# Design review of an antibody Fv against a DnaB-like helicase N-terminal domain

A glutamate at the end of a helix, offering both its carboxylate and its backbone for hydrogen bonding, marks this site on a DnaB-like helicase N-terminal domain-containing protein from the Pseudomonas aeruginosa group. Every structure and binding outcome here comes from computation, not measurement.

Target sequence: MSRELYSEEAEFGVLGAILQSALQQNQALVDEALSSVTAADFYFEDNAALFQAIKDCYEEGIPVDPVTVGVVRDVLPSGAKLIPYAGNIARNVPSVSYTHL

Starting Fv: VH: EVQLVQSGAEVKKPGASVKVSCKASGYGKLRRMIHWVRQAPGQGLEWIGGISVRFGYRKYRQKFQGRVTMTADTSTSTVYMELSSLRSEDTAVYYCARLKLGLLLGPLRNLKDVWGQGTLVTVSS VL: DVQVTQSPSSLSASVGDRVTITCRSSQSVDLGNGDNSLSWYLHKPGKAPQLLIYEVSNRDSGVPDRFSGSGSGTDFTLTISSLQPEDFATYYCMQDEPYTITFGQGTKVEIK

The two are predicted to dock like this:
């Protein structure tokens, strides 16, 4: 696995793309991202935990957005609250620039 | 495989409430959203809402917000839908279902659409 | 909420006929990639609804080849290439949004 080749910016990009695709109701892009990446691919623990919470929502069939994902997990390993963390990531990714990860 | 078995038919007066049960059996039985769908006589299918027991998530169609409550009893693997302030137009067959939803990649390609047998609720004076 | 409208509301057909049912959503849900969570269901009195087609064009397990789905954007079609006696039923499309689910009003296929 090539996790040491990814930066924090790359991890935010992946998570932001997933959240933006879900907010735009683009299930194909969400499905592709979730099939291409695993929680173990994230170097930063907060990002791995956020990804797992997103995946849990997806597998349960509940919406994937920062507020709803916060239902699955309230606090990240660092102590940061998930909802504002995820909301910030989602706002900082261009809505039309999602690419295959 | 997952199976959903619903409670029997009910007759209610206007203004009453009804609580329909949906008992799940099989592997993964309460792992996913359970949805409620009804069909009134001469009408089409109408989604009421859904519940995730594992995560405590509930979503109701706006039309039913304030009149519907979905709950679960994990010890009996049973989901409930309660509809209050019943009217004659609430006469319908009510179904619970675990739906094959969204884009299905990997293991989710094998997700099966599972429906209960339906519960007739009649609201009459 | 998205409104989903089917056409026609009913039709009469004979065994062997080709049947086409359309489904239109009230809002543009084209996200630029063509993927939609639109399904088709068959429903007979006294039975639970039965899934036929999911994700626009995929037949569910055990569904005969005569059933096919197509479409994109706001317009979707279910086609039965050669109607069989067991196909006389009411058909529904279902738009699956991550937050809500909406059924079309139904199309009753009756024996001519």
């Amino acid at each position: 696995m090539s996790r040491e080749l990814y930066s924090e910016e790359a991890e935010f990009g992946v998570l932001g793309a997933i959240l933006q695709s879900a907010l735009q109701q683009n299930q194909a892009l969400v499905d592709e991202a979730l099939s291409s990446v695993t929680a173990a691919d994230f170097y930063f623990e907060d990002n791995a935990a956020l990804f797992q919470a997103i995946k849990d929502c997806y597998e349960e069939g509940i919406p994937v957005d920062p507020v709803t994902v916060g239902v699955v997990r309230d606090v990240l390993p660092s102590g940061a609250k998930l909802i504002p963390y995820a909301g910030n990531i989602a706002r900082n990714v261009p809505s039309v620039s999602y690419t295959h990860l | 495989e997952v199976q959903l078995v619903q409670s029997g038919a009910e007759v209610k007066k206007p203004g009453a409430s009804v609580k329909v049960s949906c008992k799940a059996s099989g592997y993964g039985k309460l792992r996913r959203m359970i949805h409620w769908v009804r069909q009134a006589p001469g009408q089409g299918l109408e989604w009421i809402g859904g519940i995730s027991v594992r995560f405590g998530y509930r979503k109701y169609r706006q039309k039913f917000q304030g009149r519907v409550t979905m709950t679960a009893d994990t010890s009996t693997s049973t989901v409930y839908m309660e509809l209050s302030s019943l009217r004659s137009e609430d006469t319908a067959v009510y179904y619970c279902a675990r739906l094959k939803l969204g884009l299905l990649l990997g293991p989710l390609r094998n997700l099966k659409d599972v429906w209960g047998q339906g519960t007739l609720v009649t609201v009459s004076s | 909420d998205v409104q989903v409208t089917q056409s026609p509301s009913s039709l009469s057909a004979s065994v062997g006929d080709r049947v086409t049912i359309t489904c239109r959503s009230s809002q543009s849900v084209d996200l630029g990639n063509g993927d939609n969570s639109l399904s088709w269901y068959l429903h007979k009195p006294g039975k639970a609804p039965q899934l036929l087609i999911y994700e626009v064009s995929n037949r569910d397990s055990g569904v005969p080849d005569r059933f096919s789905g197509s479409g994109s954007g706001t317009d979707f079609t279910l086609t039965i290439s050669s109607l069989q006696p067991e196909d006389f039923a009411t058909y529904y499309c279902m738009q699956d949004e991550p937050y809500t689910i909406t059924f079309g009003q139904g199309t009753k296929v009756e024996i001519k």

Binder residues are marked VH or VL and numbered sequentially along each chain. In the starting model that glutamate, target Glu60, hydrogen bonds with VH Ser52 and, backbone to backbone, with VH Met33. VH Phe55 and Tyr57 cover a neighbouring patch around target Ile62, VL Tyr99 meets target Pro63 and Asp65, and CDR-H3 lies against target Ala28 and Asp31. Each variant is built on the incumbent, the best design so far, and compared with it.

1. VH R32Y/L103Q is predicted to bind better and becomes the incumbent. VH position 32 trades a hydrogen bond to the target Glu59 backbone for packing against Glu60. Where VH Leu103 rests on target Ala28 and Asp31, glutamine lies against Tyr58 and bonds to its backbone. VH Leu104 and Gly106 gain backbone hydrogen bonds to target Asp31 and Tyr58, respectively. Firmer anchoring of CDR-H3 may explain the gain, though neither edit is tested alone.

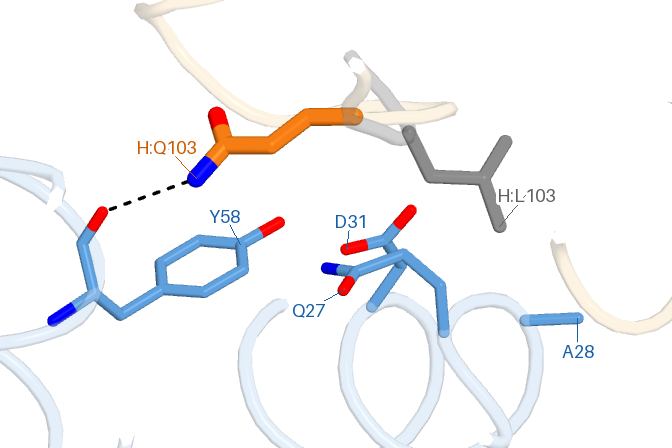
VH L103Q, with the old side chain gray, the new one orange, and target Gln27, Ala28, Asp31 and Tyr58 blue. Only one of the repeated predictions is pictured each time, with dashes for its possible hydrogen bonds; the discussion ignores those that don't recur across predictions.

2. VH Y32R/G106R is expected to reduce affinity. VH Arg32 recovers its bond to the target Glu59 backbone, and VH Arg106 forms a salt bridge with target Asp31. However, VH positions 103 and 106 both lose their hydrogen bonds to target Tyr58, which the new charge pair may not repay.

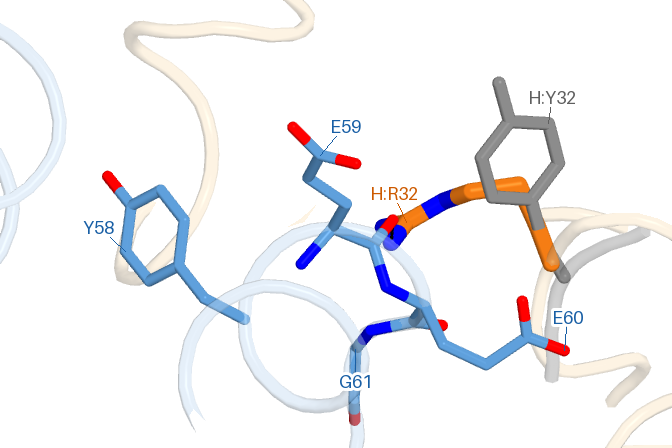
VH Y32R beside target Tyr58, Glu59, Glu60 and Gly61.

3. With VH Y32R/Y57H/G106S, predicted binding is far worse. In the incumbent, VH Tyr57 covers target Ile62, Pro63 and Thr68. Histidine offers less nonpolar surface, and serine could restrict the VH Gly106 backbone that bonds to target Tyr58. Both explanations are tentative, because the variant cannot be placed reliably on the target.

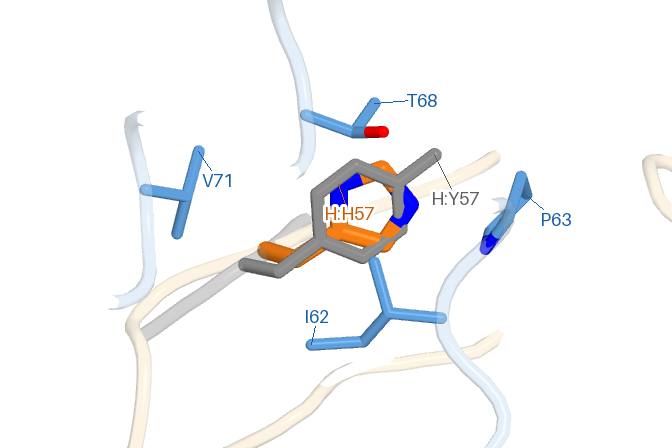
VH Y57H with target Ile62, Pro63, Thr68 and Val71.

4. VH Y32R with VL E97D is expected to enhance affinity, and both edits are carried forward. Whereas tyrosine only rests against target Glu60, VH Arg32 lies along Glu59 and Glu60 and hydrogen bonds with both, a sensible match for an acidic helix end. VL Asp97 grazes target Gln25, where glutamate has no steady contact, and VL Pro98 settles against target Pro63. VL Leu31 loses a backbone bond to target Ala28. Since Y32R also appears in variants 2 and 3, it does not ensure a gain.

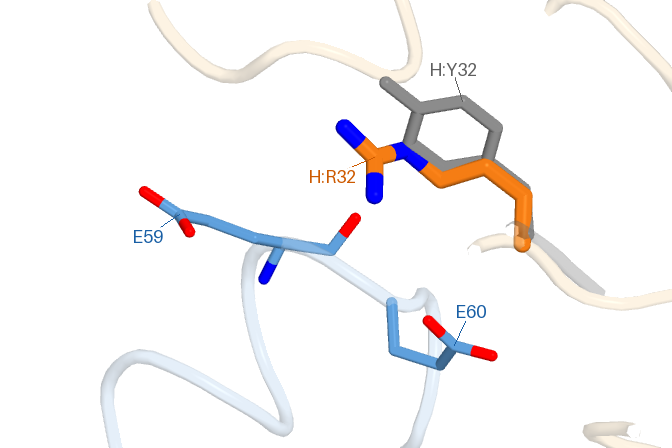
VH Y32R next to target Glu59 and Glu60.

5. VH Y57T/G106R is predicted to bind far worse. No dependable model of the complex emerges. Threonine is probably too short to replace a ring that now spans target Ile62, Pro63, Thr68 and Val71, and G106R may again disturb CDR-H3.

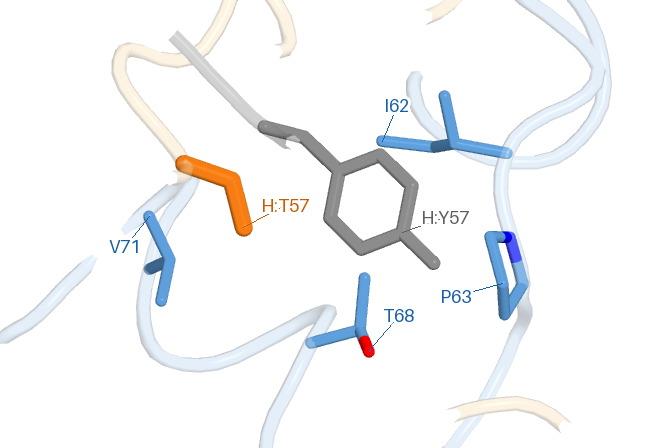
VH Y57T facing target Ile62, Pro63, Thr68 and Val71.

6. For VH R31K/Y57S, a large drop in affinity is expected. The new contacts are uncertain, but VH Arg31 only brushes target Glu60 and lysine keeps its charge. Removing the VH Tyr57 ring from target Ile62 and Pro63 is therefore the likelier cause.

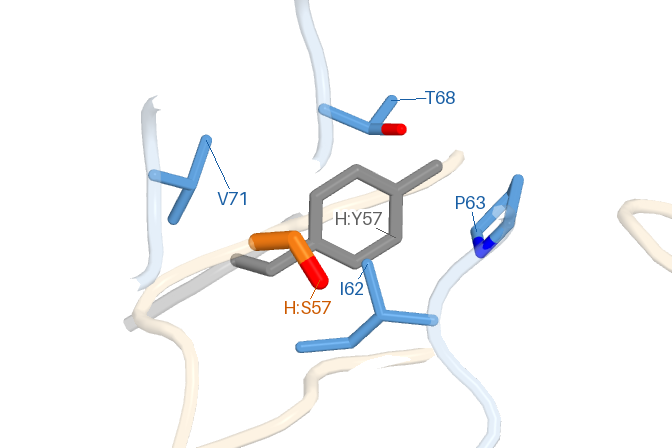
VH Y57S overlaid on the incumbent's pose, with target Ile62, Pro63, Thr68 and Val71.

7. VL L31H/P98I is predicted to bind worse. VL His31 loses leucine's light contact with target Gln27 and Ala28, while VL Ile98 keeps target Pro63 and adds Gln25 and Gln27. The contacts alone do not explain the decline, although proline's rigidity may help to shape CDR-L3.

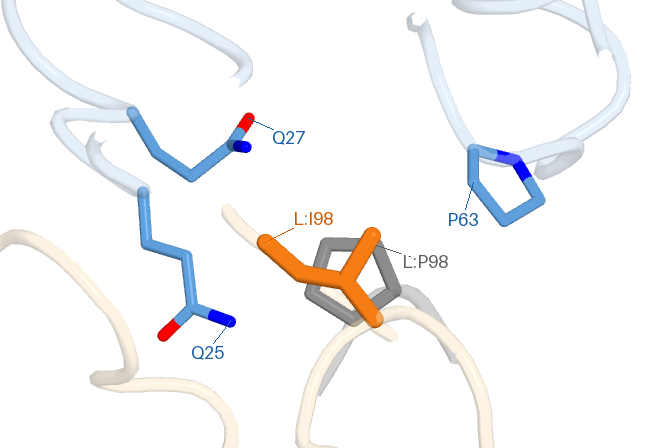
VL P98I among target Gln25, Gln27 and Pro63.

8. VH Y57Q/L104R is expected to reduce affinity sharply. Its placement on the target is unresolved. Flexible, polar glutamine seems a poor substitute for a ring over target Ile62 and Pro63, and arginine could upset the backbone bond from VH Leu104 to target Asp31.

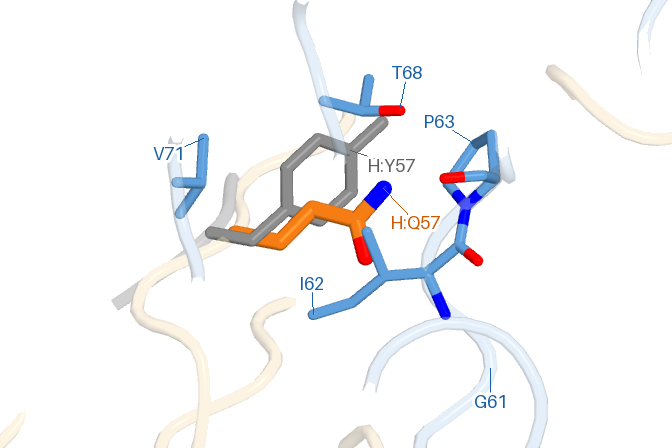
VH Y57Q superimposed on the incumbent's pose, near target Gly61, Ile62, Pro63, Thr68 and Val71.

9. Pairing VH S52G with VL D97G lowers predicted affinity. VH Gly52 lacks the hydroxyl that bonds to target Glu60, and the packing against Ile62 goes too. VH Val53 and Arg54 gain backbone bonds to target Glu60, apparently without making up the difference. VL Gly97 gives up a faint contact with target Gln25, and VL Pro98 leaves target Pro63, so either edit could be responsible.

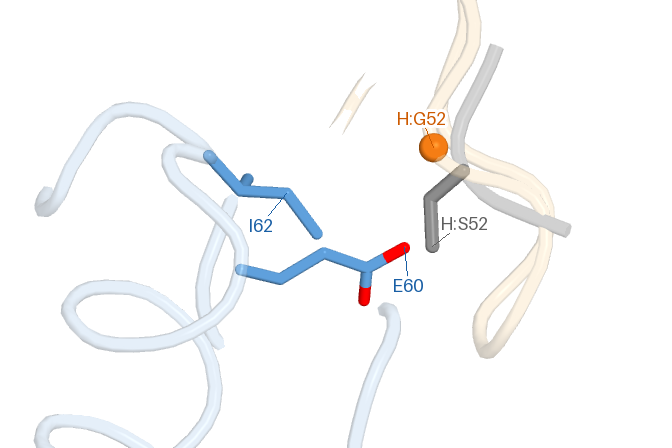
VH S52G alongside target Glu60 and Ile62.

10. VH M33H/F55W with VL G32Y is predicted to bind much worse. In the incumbent, VH Met33 rests on target Gly61, VH Phe55 fits among target Asp56, Glu60, Ile62 and Val72, and VL Gly32 skims target Ala28. Bulkier rings could crowd any of these places, but the variant's model is too uncertain to show where.

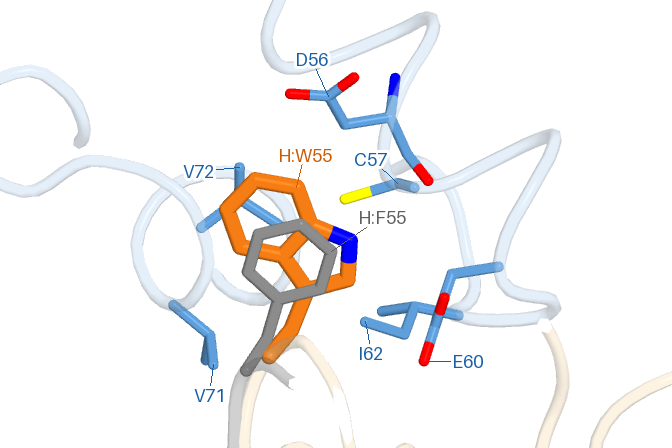
VH F55W laid onto the incumbent's pose, with target Asp56, Cys57, Glu60, Ile62, Val71 and Val72.

11. Much weaker binding is predicted for VH M33Q/Y57K/P107Y. The edits alter the residues lying against target Gly61, the Ile62 patch and Glu59, respectively, and no trustworthy pose results. A charged lysine on the largely nonpolar patch is a plausible cause, in line with the other replacements of VH Tyr57.

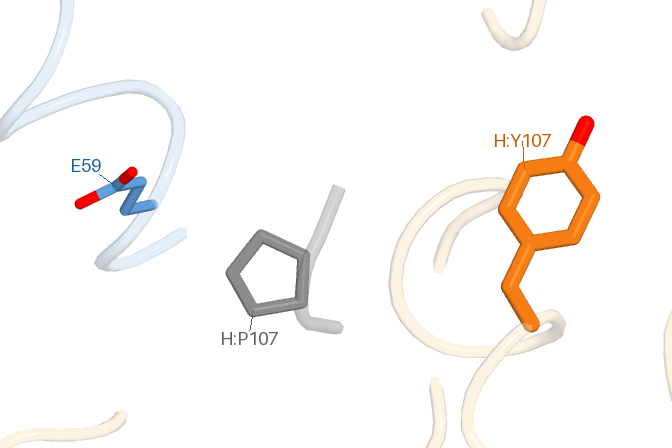
VH P107Y overlaid on the incumbent's pose beside target Glu59.

12. VH F55R with VL D30T is expected to reduce affinity greatly. VH Arg55 forms salt bridges with target Asp56 and Glu60 while still reaching Ile62 and Val72, and VH Arg54 also pairs with target Glu60. VH Ser52, however, loses its hold on that glutamate. VL position 30 merely shifts a glancing contact from target Gln27 to Gln25. Charge pairing here seems a poor exchange for the phenyl ring and the serine bond.

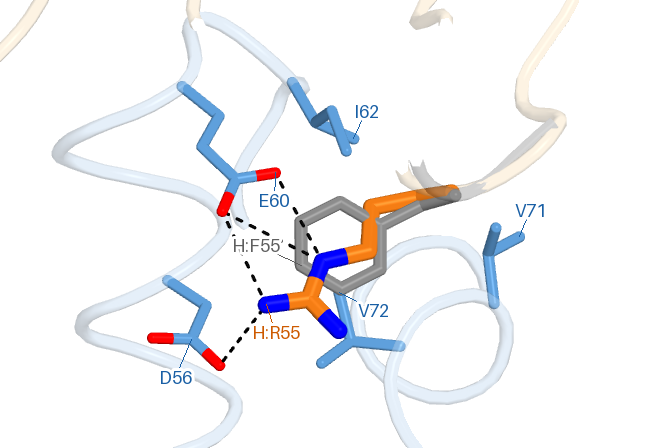
VH F55R amid target Asp56, Glu60, Ile62, Val71 and Val72.

13. VH L104N with VL Y99V is predicted to bind far worse. Neither new residue keeps a steady contact. VH position 104 loses its backbone bond to target Asp31, and valine has neither the ring that VL Tyr99 lays on target Pro63 nor the hydroxyl for Asp65. The two losses cannot be weighed separately.

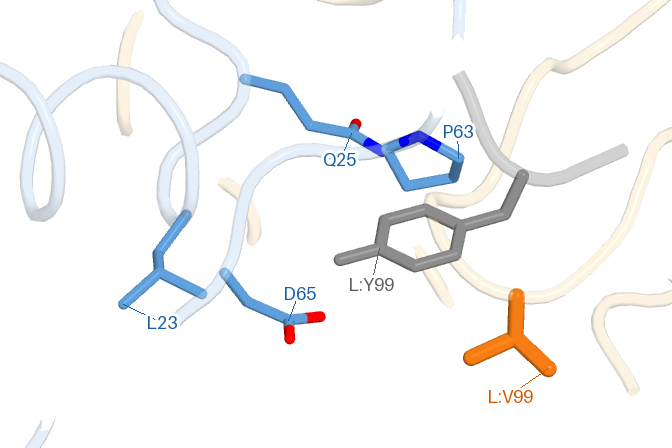
VL Y99V with target Leu23, Gln25, Pro63 and Asp65.

14. VH V53M/Q103L/P107Y is expected to enhance affinity and becomes the incumbent. VH Leu103 gives up glutamine's contacts with target Tyr58 to lie against Gln27, Ala28 and Asp31, bonding through its backbone to Gln27. VH Leu108 now covers target Tyr58, and VL Leu31 pairs its backbone with those of target Gln27 and Ala28. VH Tyr107 retains proline's contact with target Glu59, while VH Met53 stays peripheral. The gain may come from engaging both helices at once, though no single edit can be credited.

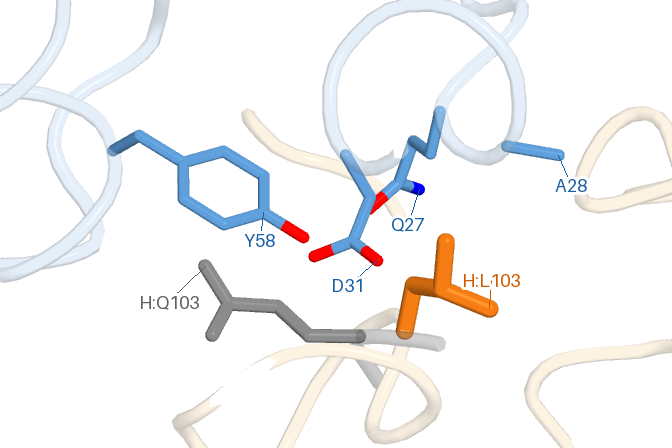
VH Q103L with target Gln27, Ala28, Asp31 and Tyr58.

15. VH F55Y with VL G32E is predicted to bind far worse. VH Tyr55 keeps target Glu60, Ile62 and Val72 but loses Asp56. VL Glu32, like glycine, only skims target Asn26 and Ala28, yet neighbouring VL Leu31 loses its backbone bonds. New contacts from CDR-H3 to target Tyr58 and from VL Gly34 to target Gln27 apparently do not compensate. The added hydroxyl may fit poorly, or CDR-L1 may need glycine's flexibility.

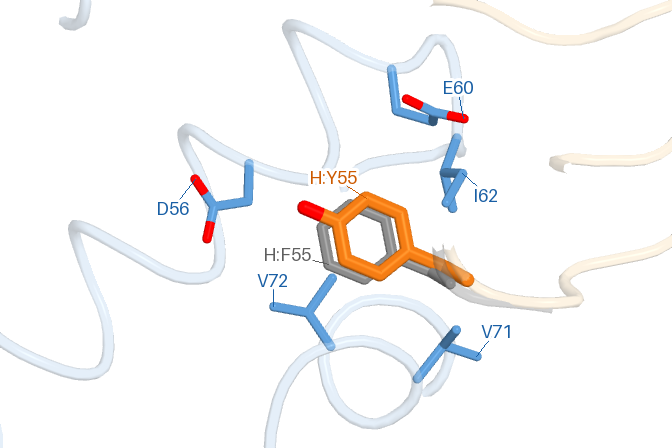
VH F55Y against target Asp56, Glu60, Ile62, Val71 and Val72.

The best design overall is variant 14: VH: EVQLVQSGAEVKKPGASVKVSCKASGYGKLRRMIHWVRQAPGQGLEWIGGISMRFGYRKYRQKFQGRVTMTADTSTSTVYMELSSLRSEDTAVYYCARLKLGLLLGYLRNLKDVWGQGTLVTVSS VL: DVQVTQSPSSLSASVGDRVTITCRSSQSVDLGNGDNSLSWYLHKPGKAPQLLIYEVSNRDSGVPDRFSGSGSGTDFTLTISSLQPEDFATYYCMQDDPYTITFGQGTKVEIK

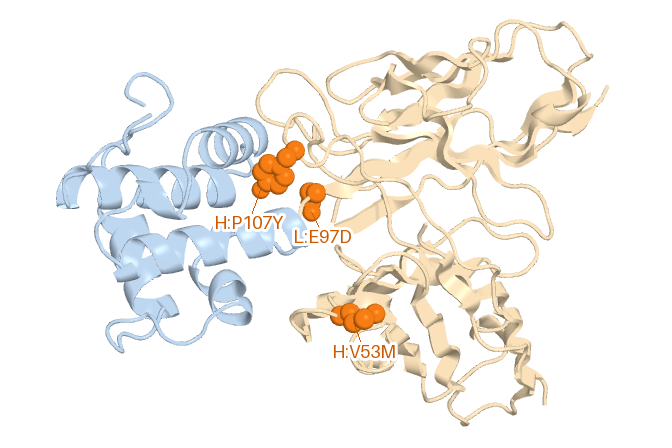
The final complex, with the target pale blue, the binder pale orange, and side chains that differ from the start as orange spheres.

This design is predicted to bind far better than the start, and its modelled interface is moderately confident. The net edits are VH V53M/P107Y and VL E97D, since VH Arg32 and Leu103 match the starting sequence again.

The predictions favor a binder that holds the target's acidic helix end with hydrogen bonds: VH Arg32 to the backbone of target Tyr58 and Glu59, and the VH Ser52 hydroxyl and Met33 backbone to target Glu60. Beside it they favor aromatic cover, with VH Phe55 on target Ile62 and Val72, VH Tyr57 on target Ile62, Pro63 and Val71, and VL Tyr99 linking target Pro63 and Asp65. Around this core, VH Leu103, Tyr107 and Leu108 and VL Pro98 supply nonpolar packing, while the VL Leu31 backbone holds target Gln27 and Ala28.

Although these edits are only seen in combination, the predictions argue against replacing VH Tyr57 or VL Tyr99, enlarging or charging VH Phe55, removing the VH Ser52 hydroxyl, and adding side chains at VH Gly106 or VL Gly32. Despite the site's acidity, they also disfavor salt bridges that come at the cost of existing hydrogen bonds and packing.